# A helical minibinder for a nucleotidyl transferase domain

The site on this polymerase nucleotidyl transferase domain-containing protein posed a mixed chemical problem. Exposed aromatic and aliphatic groups lay among basic side chains and clustered aspartates, so a binder had to cover nonpolar surface without leaving nearby charges short of water or partners.

Target sequence: MEKNDDLKVQSLAQKIKEKFNPQKVILFGSHANGAPAKGSDIDLLIIMNTNLKPYKQASLIRMFLDDIFGVNYPIDIIVRTPESIEKRLKEGDFFIKNILEEGVPL

Starting 92-residue minibinder: MVNVKSLSEEEQIEEFKKVFNKVQSQHIKFMVKLFEKLDAQGIDPLEKEEELLEIFGKQLIKMMRKKINLDEKILKRAAKKRVKKMYNNMVK

Here is the predicted structure of the unmutated complex.
């Protein structure tokens, strides 16, 4: 059920940590809830310092993972800076709040 | 090309997801290039959400049609849903 997914998720997170030195990598969505449908996305929130636009930084992380693991995995990557996370929480961003409360830190 | 029109809707959506994984990085690169063009013009992508979702949806459908033959209504719904998610993750 989730053992192969857990190993894949752990491998993805380890490579991200080694290359990008994020503050946090958080698994969320169906894989964090333990009820993933077959072929559902691995959803990752990556909290890290960056001078790049979030979409650009996320693209670089994805390209890095593609080079290592190939392009046949269902992953969504969200990048936010620590400052953006703090601002969103103050503004009442329930999406970010739920990830921080119910997500699985990797 | 894989023809899966005879499968149930749930099974076709599952096949969509498998094929999408093969094109996801290329589609993200397409989205990033357009966001960068808008940024160079001083245009906030959020001001163009409807137009961008249509452009991204059409491109994803085009890429998917090259690899899998789905029911057209299912393909359009799945692509629209996926593009909206990606757009939100990237700019919101």
């Amino acid at each position: 059920m989730e053992k192969n997914d857990d190993l894949k998720v752990q491998s993805l997170a380890q490579k991200i940590k080694e290359k990008f030195n994020p503050q946090k990598v958080i698994l969320f969505g169906s894989h964090a809830n333990g009820a993933p449908a077959k072929g559902s996305d691995i959803d990752l929130l990556i909290i890290m310092n960056t001078n790049l636009k979030p979409y650009k930084q996320a693209s670089l992380i994805r390209m890095f993972l593609d080079d290592i693991f190939g392009v046949n995995y269902p992953i969504d990557i969200i990048v936010r800076t620590p400052e953006s996370i703090e601002k969103r929480l103050k503004e009442g961003d329930f999406f970010i709040k739920n990830i921080l409360e119910e997500g699985v830190p990797l | 090309m894989v023809n899966v029109k005879s499968l149930s809707e749930e099974e076709q959506i599952e096949e969509f997801k498998k094929v999408f994984n093969k094109v996801q990085s290329q589609h993200i690169k397409f989205m990033v290039k357009l966001f960068e063009k808008l940024d160079a013009q001083g245009i906030d992508p959020l001001e163009k959400e409807e137009e961008l979702l249509e452009i991204f949806g059409k491109q994803l459908i085009k890429m998917m049609r090259k690899k899998i033959n789905l029911d057209e209504k299912i393909l359009k719904r799945a692509a629209k849903k996926r593009v909206k998610k990606m757009y939100n993750n990237m700019v919101k």

All structures and binding outcomes were computational estimates, and none was measured. Every substitution was made in the binder, and each design was compared with the parent sequence, the best one up to that point.

## 1. p.Lys22Asn

Predicted binding was essentially unchanged by p.Lys22Asn, and the parent sequence stayed. Lys22, on binder helix 1, only grazed target Val71 and Asn72, and asparagine still brushed Asn72. Contacts shifted elsewhere with little net effect.

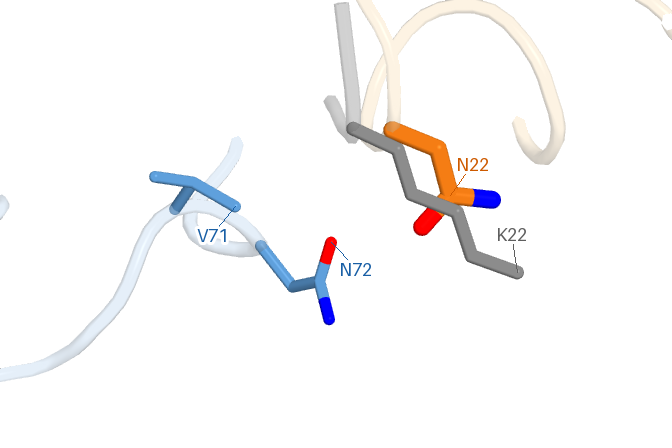
p.Lys22Asn beside target Val71 and Asn72, with the old side chain gray, the new one orange and target residues blue. Each close-up shows one of several predicted models, with close polar atoms joined by dashes; the text follows the consensus of the predictions, so the two can differ.

## 2. p.Asn21Val

The substitution p.Asn21Val was predicted to improve binding and was carried forward. On helix 1, both side chains rested against target loop residues Asn72, Tyr73 and Pro74. Valine probably suited the tyrosine and proline rings better than an amide, which is costly to bury without a hydrogen-bond partner.

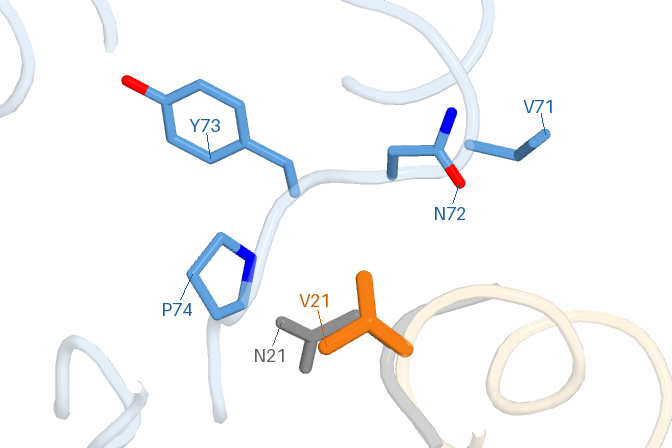
p.Asn21Val with target Val71, Asn72, Tyr73 and Pro74.

## 3. p.Lys22Thr

With p.Lys22Thr, predicted affinity stayed about level, and lysine was retained. A glancing contact with target Val71 gave way to one with Asn72, while binder Ile28 settled against target Arg62. Position 22 seemed too peripheral to matter much.

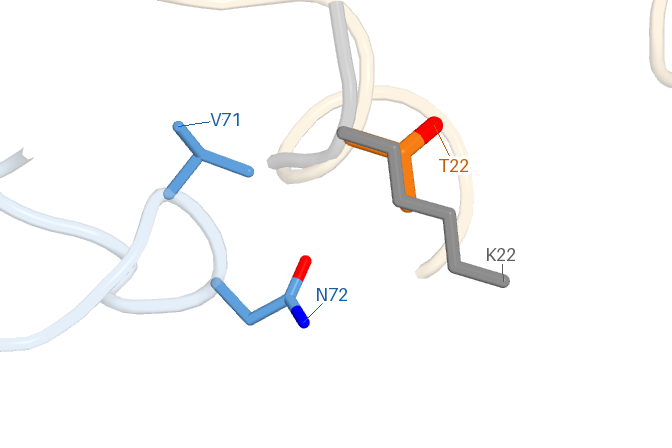
p.Lys22Thr near target Val71 and Asn72.

## 4. p.Met90Leu

The calculation favored p.Met90Leu, which entered the parent sequence. On helix 3, leucine lay against target Tyr55 as methionine had. Elsewhere, binder Ile28 met target Arg62, and binder Lys92 gained a backbone hydrogen bond to target Arg80. Being less flexible, leucine may have covered the ring at a smaller cost in conformational freedom.

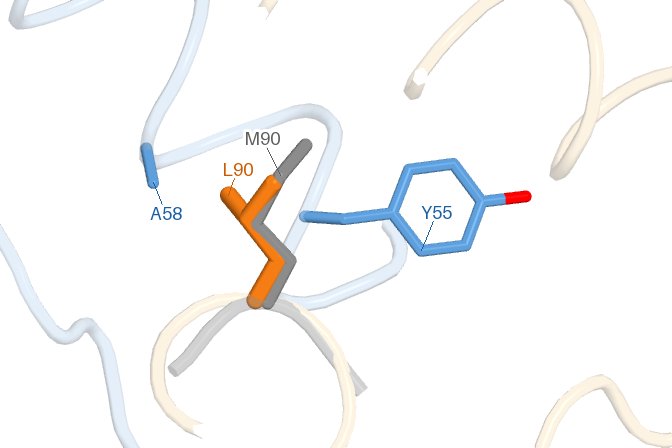
p.Met90Leu with target Tyr55 and Ala58.

## 5. p.Val91Trp

The substitution p.Val91Trp was predicted to diminish binding and was dropped. At the end of helix 3, valine had scarcely reached target Tyr55, whereas tryptophan packed against it, and binder Ser25 gained a hydrogen bond to target Arg62. These added contacts did not explain the decline.

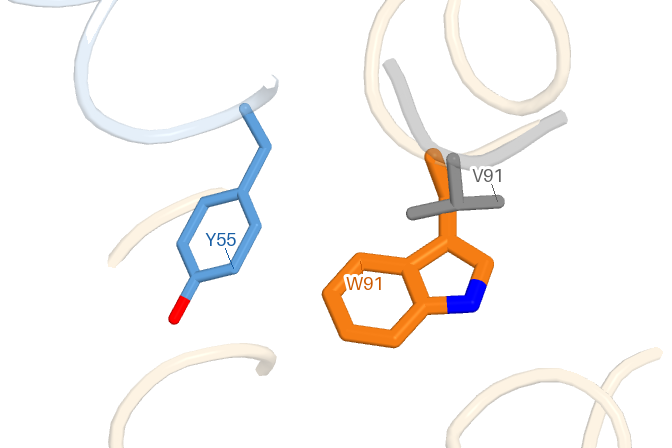
p.Val91Trp beside target Tyr55.

## 6. p.Glu14Asp + p.Gln24Arg

Predicted affinity was much lower with p.Glu14Asp + p.Gln24Arg, and neither helix 1 substitution was kept. The shorter Asp14 lost a faint contact with target Lys38. Binder Gln24 had leaned on target Arg62 and hydrogen-bonded to Asp76 and the Ile75 backbone. Arginine preserved the backbone bond and formed salt bridges with target Asp41 and Asp76, but brought its positive charge close to Arg62. Binder Lys29 also left target Met63. Repulsion may have outweighed the new bridges, though neither substitution was tested alone.

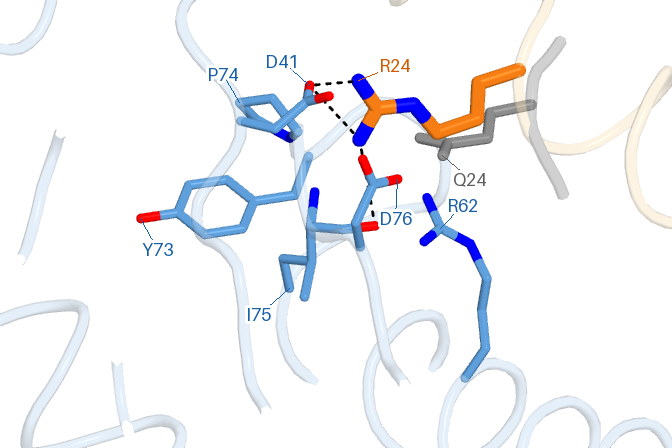
p.Gln24Arg among target Asp41, Arg62, Pro74, Ile75 and Asp76.

## 7. p.Phe35Asp + p.Leu90Ser

The pair p.Phe35Asp + p.Leu90Ser was strongly disfavored by the calculation and was discarded. Binder Phe35 and Leu90 had covered target Tyr55 from helices 1 and 3. The variant could not be placed reliably on the target, so its contacts were unknown. Small polar side chains plausibly removed the ring's hydrophobic cover, but their separate effects were unresolved.

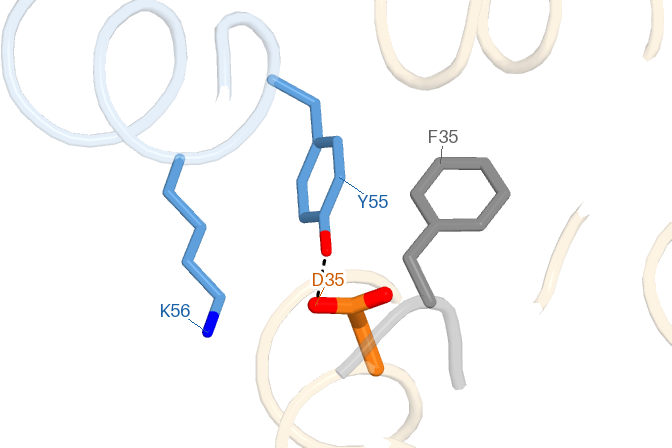
p.Phe35Asp with target Tyr55 and Lys56.

## 8. p.Val32Leu

Predicted binding was greatly reduced by p.Val32Leu, so valine stayed. Val32, on helix 1, had sat against target Tyr55, and no trustworthy bound arrangement emerged with leucine. Since both are hydrophobic, shape was the likelier cause: the longer side chain may not have fitted.

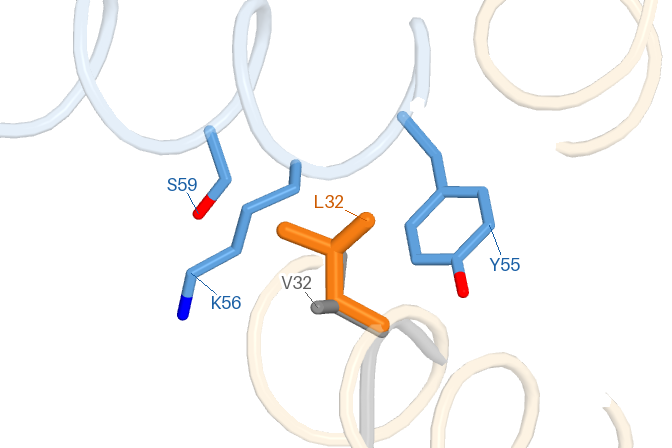
p.Val32Leu overlaid on the parent sequence's pose, with target Tyr55, Lys56 and Ser59.

## 9. p.Phe35Leu

The substitution p.Phe35Leu was predicted to impair binding and was not adopted. Leucine still met target Tyr55, and binder Val32 and Glu36 gained packing against target Ser59 and Lys56, respectively. Phenylalanine's broad aromatic ring probably matched the tyrosine better than a smaller aliphatic group could.

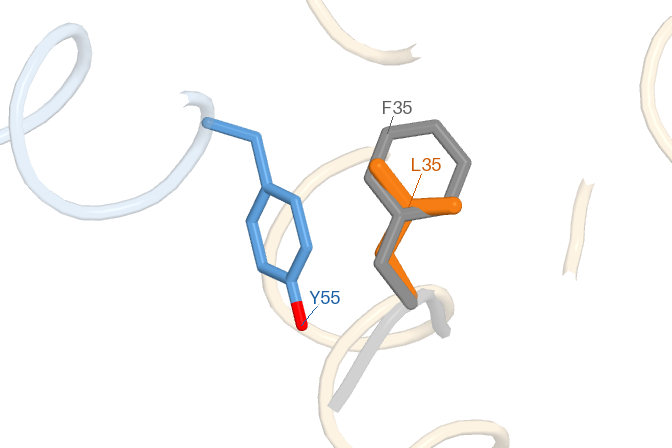
p.Phe35Leu beside target Tyr55.

## 10. p.Asp39Trp + p.Arg82Ala

Together, p.Asp39Trp + p.Arg82Ala gave far lower predicted affinity, and the parent sequence stood. Binder Asp39, on helix 1, had formed a salt bridge with target Lys53, while binder Arg82, on helix 3, had paired with target Asp41 and Asp76. The new complex was too uncertain to interpret. Losing complementary charge at both sites was a plausible cause, as was tryptophan's bulk.

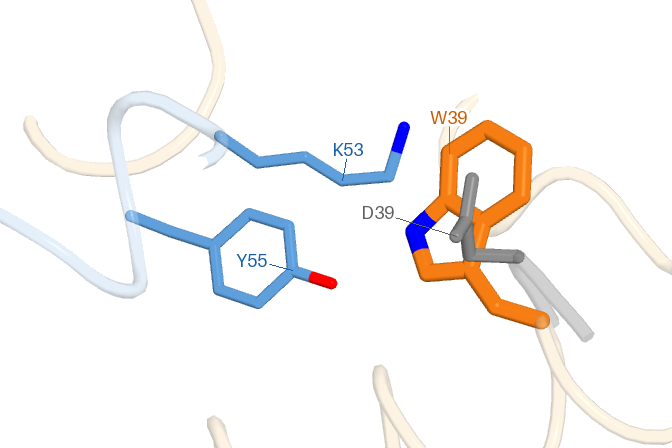
p.Asp39Trp with target Lys53 and Tyr55.

## 11. p.Glu14Lys

The charge reversal p.Glu14Lys left predicted binding about the same and was not carried forward. Glutamate had only skimmed target Lys38, and lysine found no lasting partner. Attraction between binder Glu14 and that target lysine therefore seemed to contribute little.

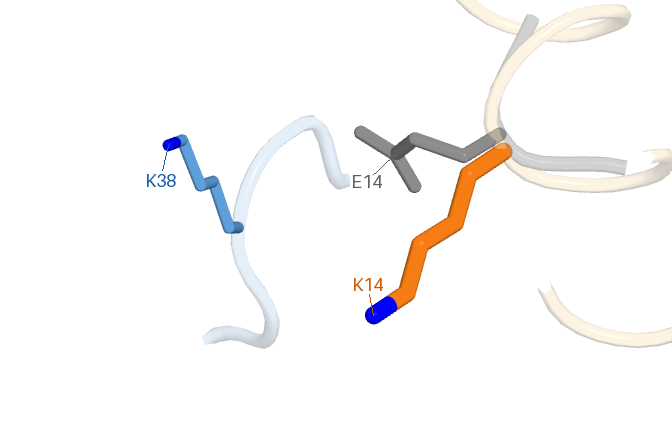
p.Glu14Lys near target Lys38.

## 12. p.Lys85Asn

The calculation disfavored p.Lys85Asn, and lysine remained. From helix 3, Lys85 had made salt bridges with target Asp41, Asp43 and Asp76. Asparagine offered only a hydrogen bond to Asp76. A short, neutral amide was probably a poor replacement for a positive charge reaching into this acidic cluster.

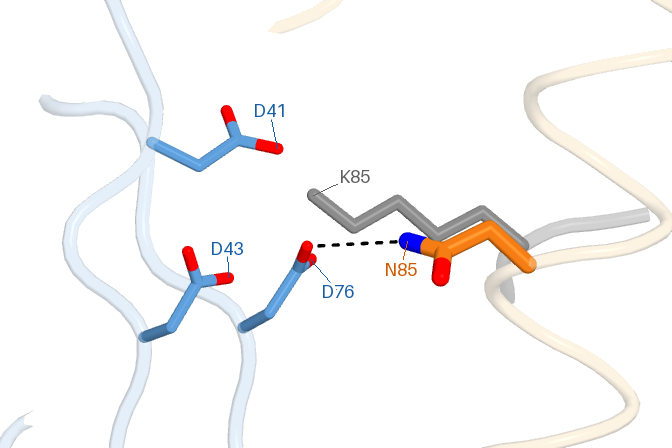
p.Lys85Asn with target Asp41, Asp43 and Asp76.

## 13. p.Pro45Leu + p.Arg82Lys

The combination p.Pro45Leu + p.Arg82Lys was predicted to boost binding and became the parent sequence. On helix 2, proline had made no consistent target contact, whereas Leu45 reached target Tyr55. Binder Lys82 kept the salt bridge to target Asp41 but lost that to Asp76. Binder Asp39 also gained packing and a hydrogen bond with target Tyr55, and binder Ser25 bonded to target Arg62. Fuller enclosure of the tyrosine could explain the gain, although neither substitution was isolated.

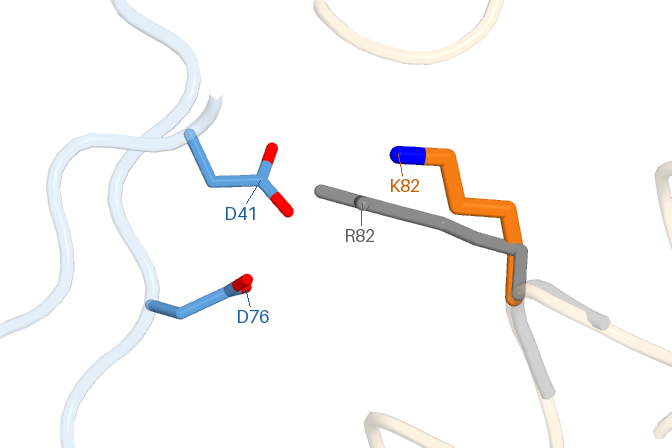
p.Arg82Lys with target Asp41 and Asp76.

## 14. p.Val32Ile + p.Lys85Arg

Predicted binding was sharply reduced by p.Val32Ile + p.Lys85Arg, and both were set aside. Binder Ile32 touched target Ser59 as well as Tyr55, while binder Arg85 bridged to target Asp43 and Asp76 but no longer Asp41. Hydrogen bonds from binder Gln24 to target Asp76 and binder Ser25 to target Arg62 disappeared, as did the packing of binder Lys29 on target Met63. Either larger side chain might have nudged helix 1 out of place.

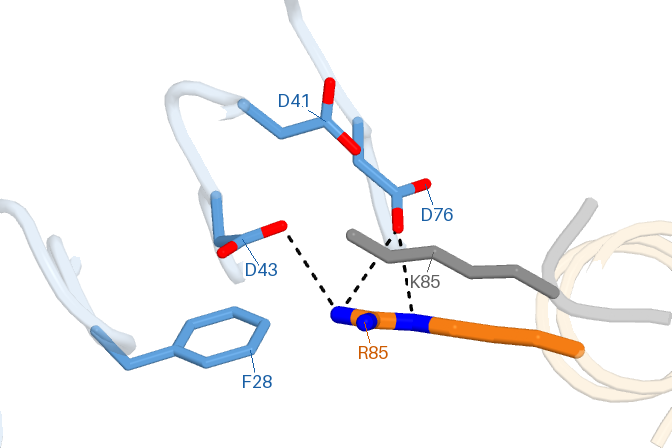
p.Lys85Arg among target Phe28, Asp41, Asp43 and Asp76.

## 15. p.Asp39Arg

With p.Asp39Arg, predicted affinity was lower, so aspartate was retained. Arginine maintained the packing and hydrogen bond with target Tyr55, but replaced the salt bridge to target Lys53 with a close approach of like charges. Backbone hydrogen bonds from binder Asn89 and Leu90 to target Arg80 and Tyr55, respectively, were also lost. The charge mismatch was the likely cause.

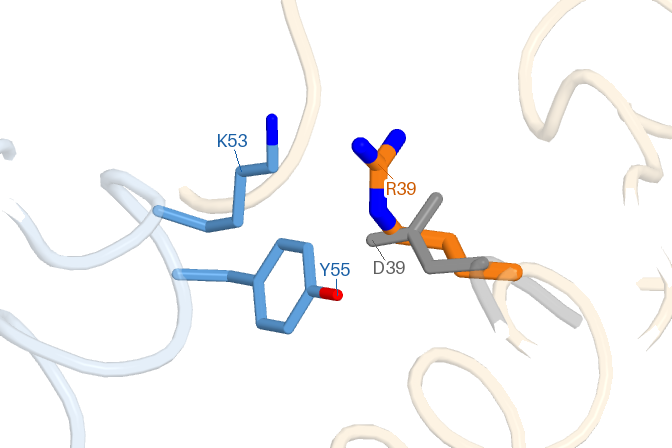
p.Asp39Arg beside target Lys53 and Tyr55.

## 16. p.Glu14Leu + p.Lys29Leu

The pair p.Glu14Leu + p.Lys29Leu was favored by the calculation, and both were kept. On helix 1, Leu14 lay against target Lys38, which glutamate had hardly reached, and Leu29 took over lysine's contact with target Met63. Leucine plausibly suited both methionine and the hydrocarbon stem of the target lysine, but the gain could not be assigned to either position.

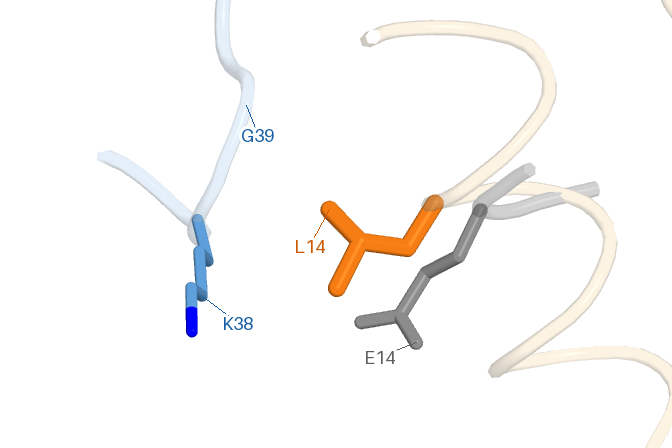
p.Glu14Leu with target Lys38 and Gly39.

## 17. p.Lys22Met + p.Gln24Gly

The design carrying p.Lys22Met + p.Gln24Gly was predicted to impair binding and was not retained. Binder Met22 had no stable target contact. Binder Gly24 lost glutamine's hydrogen bonds to target Ile75 and Asp76 and only grazed Arg62. Binder Ile28 also left target Arg62, although binder Lys82 gained a salt bridge to target Asp76. Given the earlier tolerance at position 22, removal of glutamine seemed the likelier cause, though it was not tested separately.

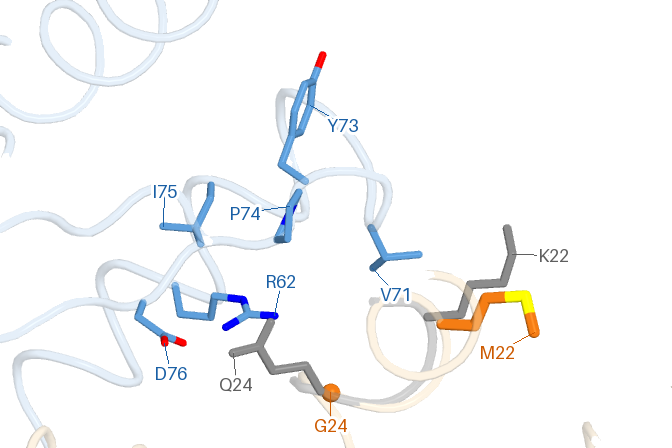
p.Lys22Met + p.Gln24Gly with target Arg62, Val71, Ile75 and Asp76.

## What the predictions favored

The best design overall was design 16, with predicted affinity far higher than that of the start. It carried p.Glu14Leu + p.Asn21Val + p.Lys29Leu + p.Pro45Leu + p.Arg82Lys + p.Met90Leu.

Final sequence: MVNVKSLSEEEQILEFKKVFVKVQSQHILFMVKLFEKLDAQGIDLLEKEEELLEIFGKQLIKMMRKKINLDEKILKRAAKKKVKKMYNNLVK

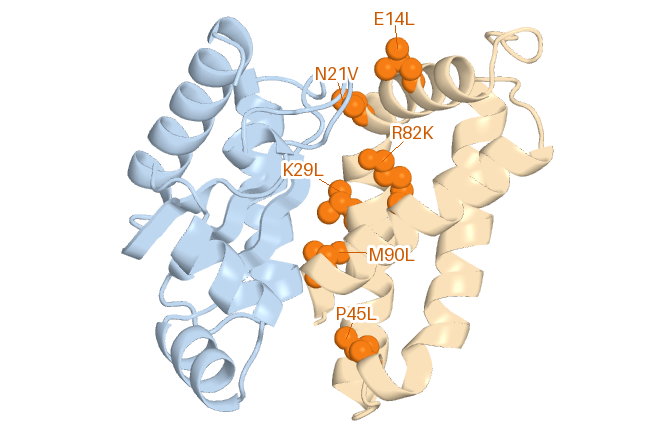
The final complex, with the target pale blue, the binder pale orange and side chains differing from the start as orange spheres.

The predictions favored a closely fitted hydrophobic surround for target Tyr55: a compact valine at binder position 32, an aromatic ring at 35 and leucine at 90. They also preferred valine to asparagine at binder position 21, against the target's Asn72 to Pro74 loop. Leucines at binder positions 14, 29 and 45 were favored too, but only within paired substitutions.

At the polar contacts, the preferred binder placed an acid at 39 opposite target Lys53, lysines at 82 and 85 toward the target's aspartate cluster, and a neutral, hydrogen-bonding glutamine at 24 between target Arg62 and Asp76. Binder position 22 appeared permissive. The calculations argued against extra bulk at binder positions 32 and 91, smaller or polar replacements for Phe35, loss of the charge at 85, and positive side chains beside target Lys53 or, less certainly, Arg62.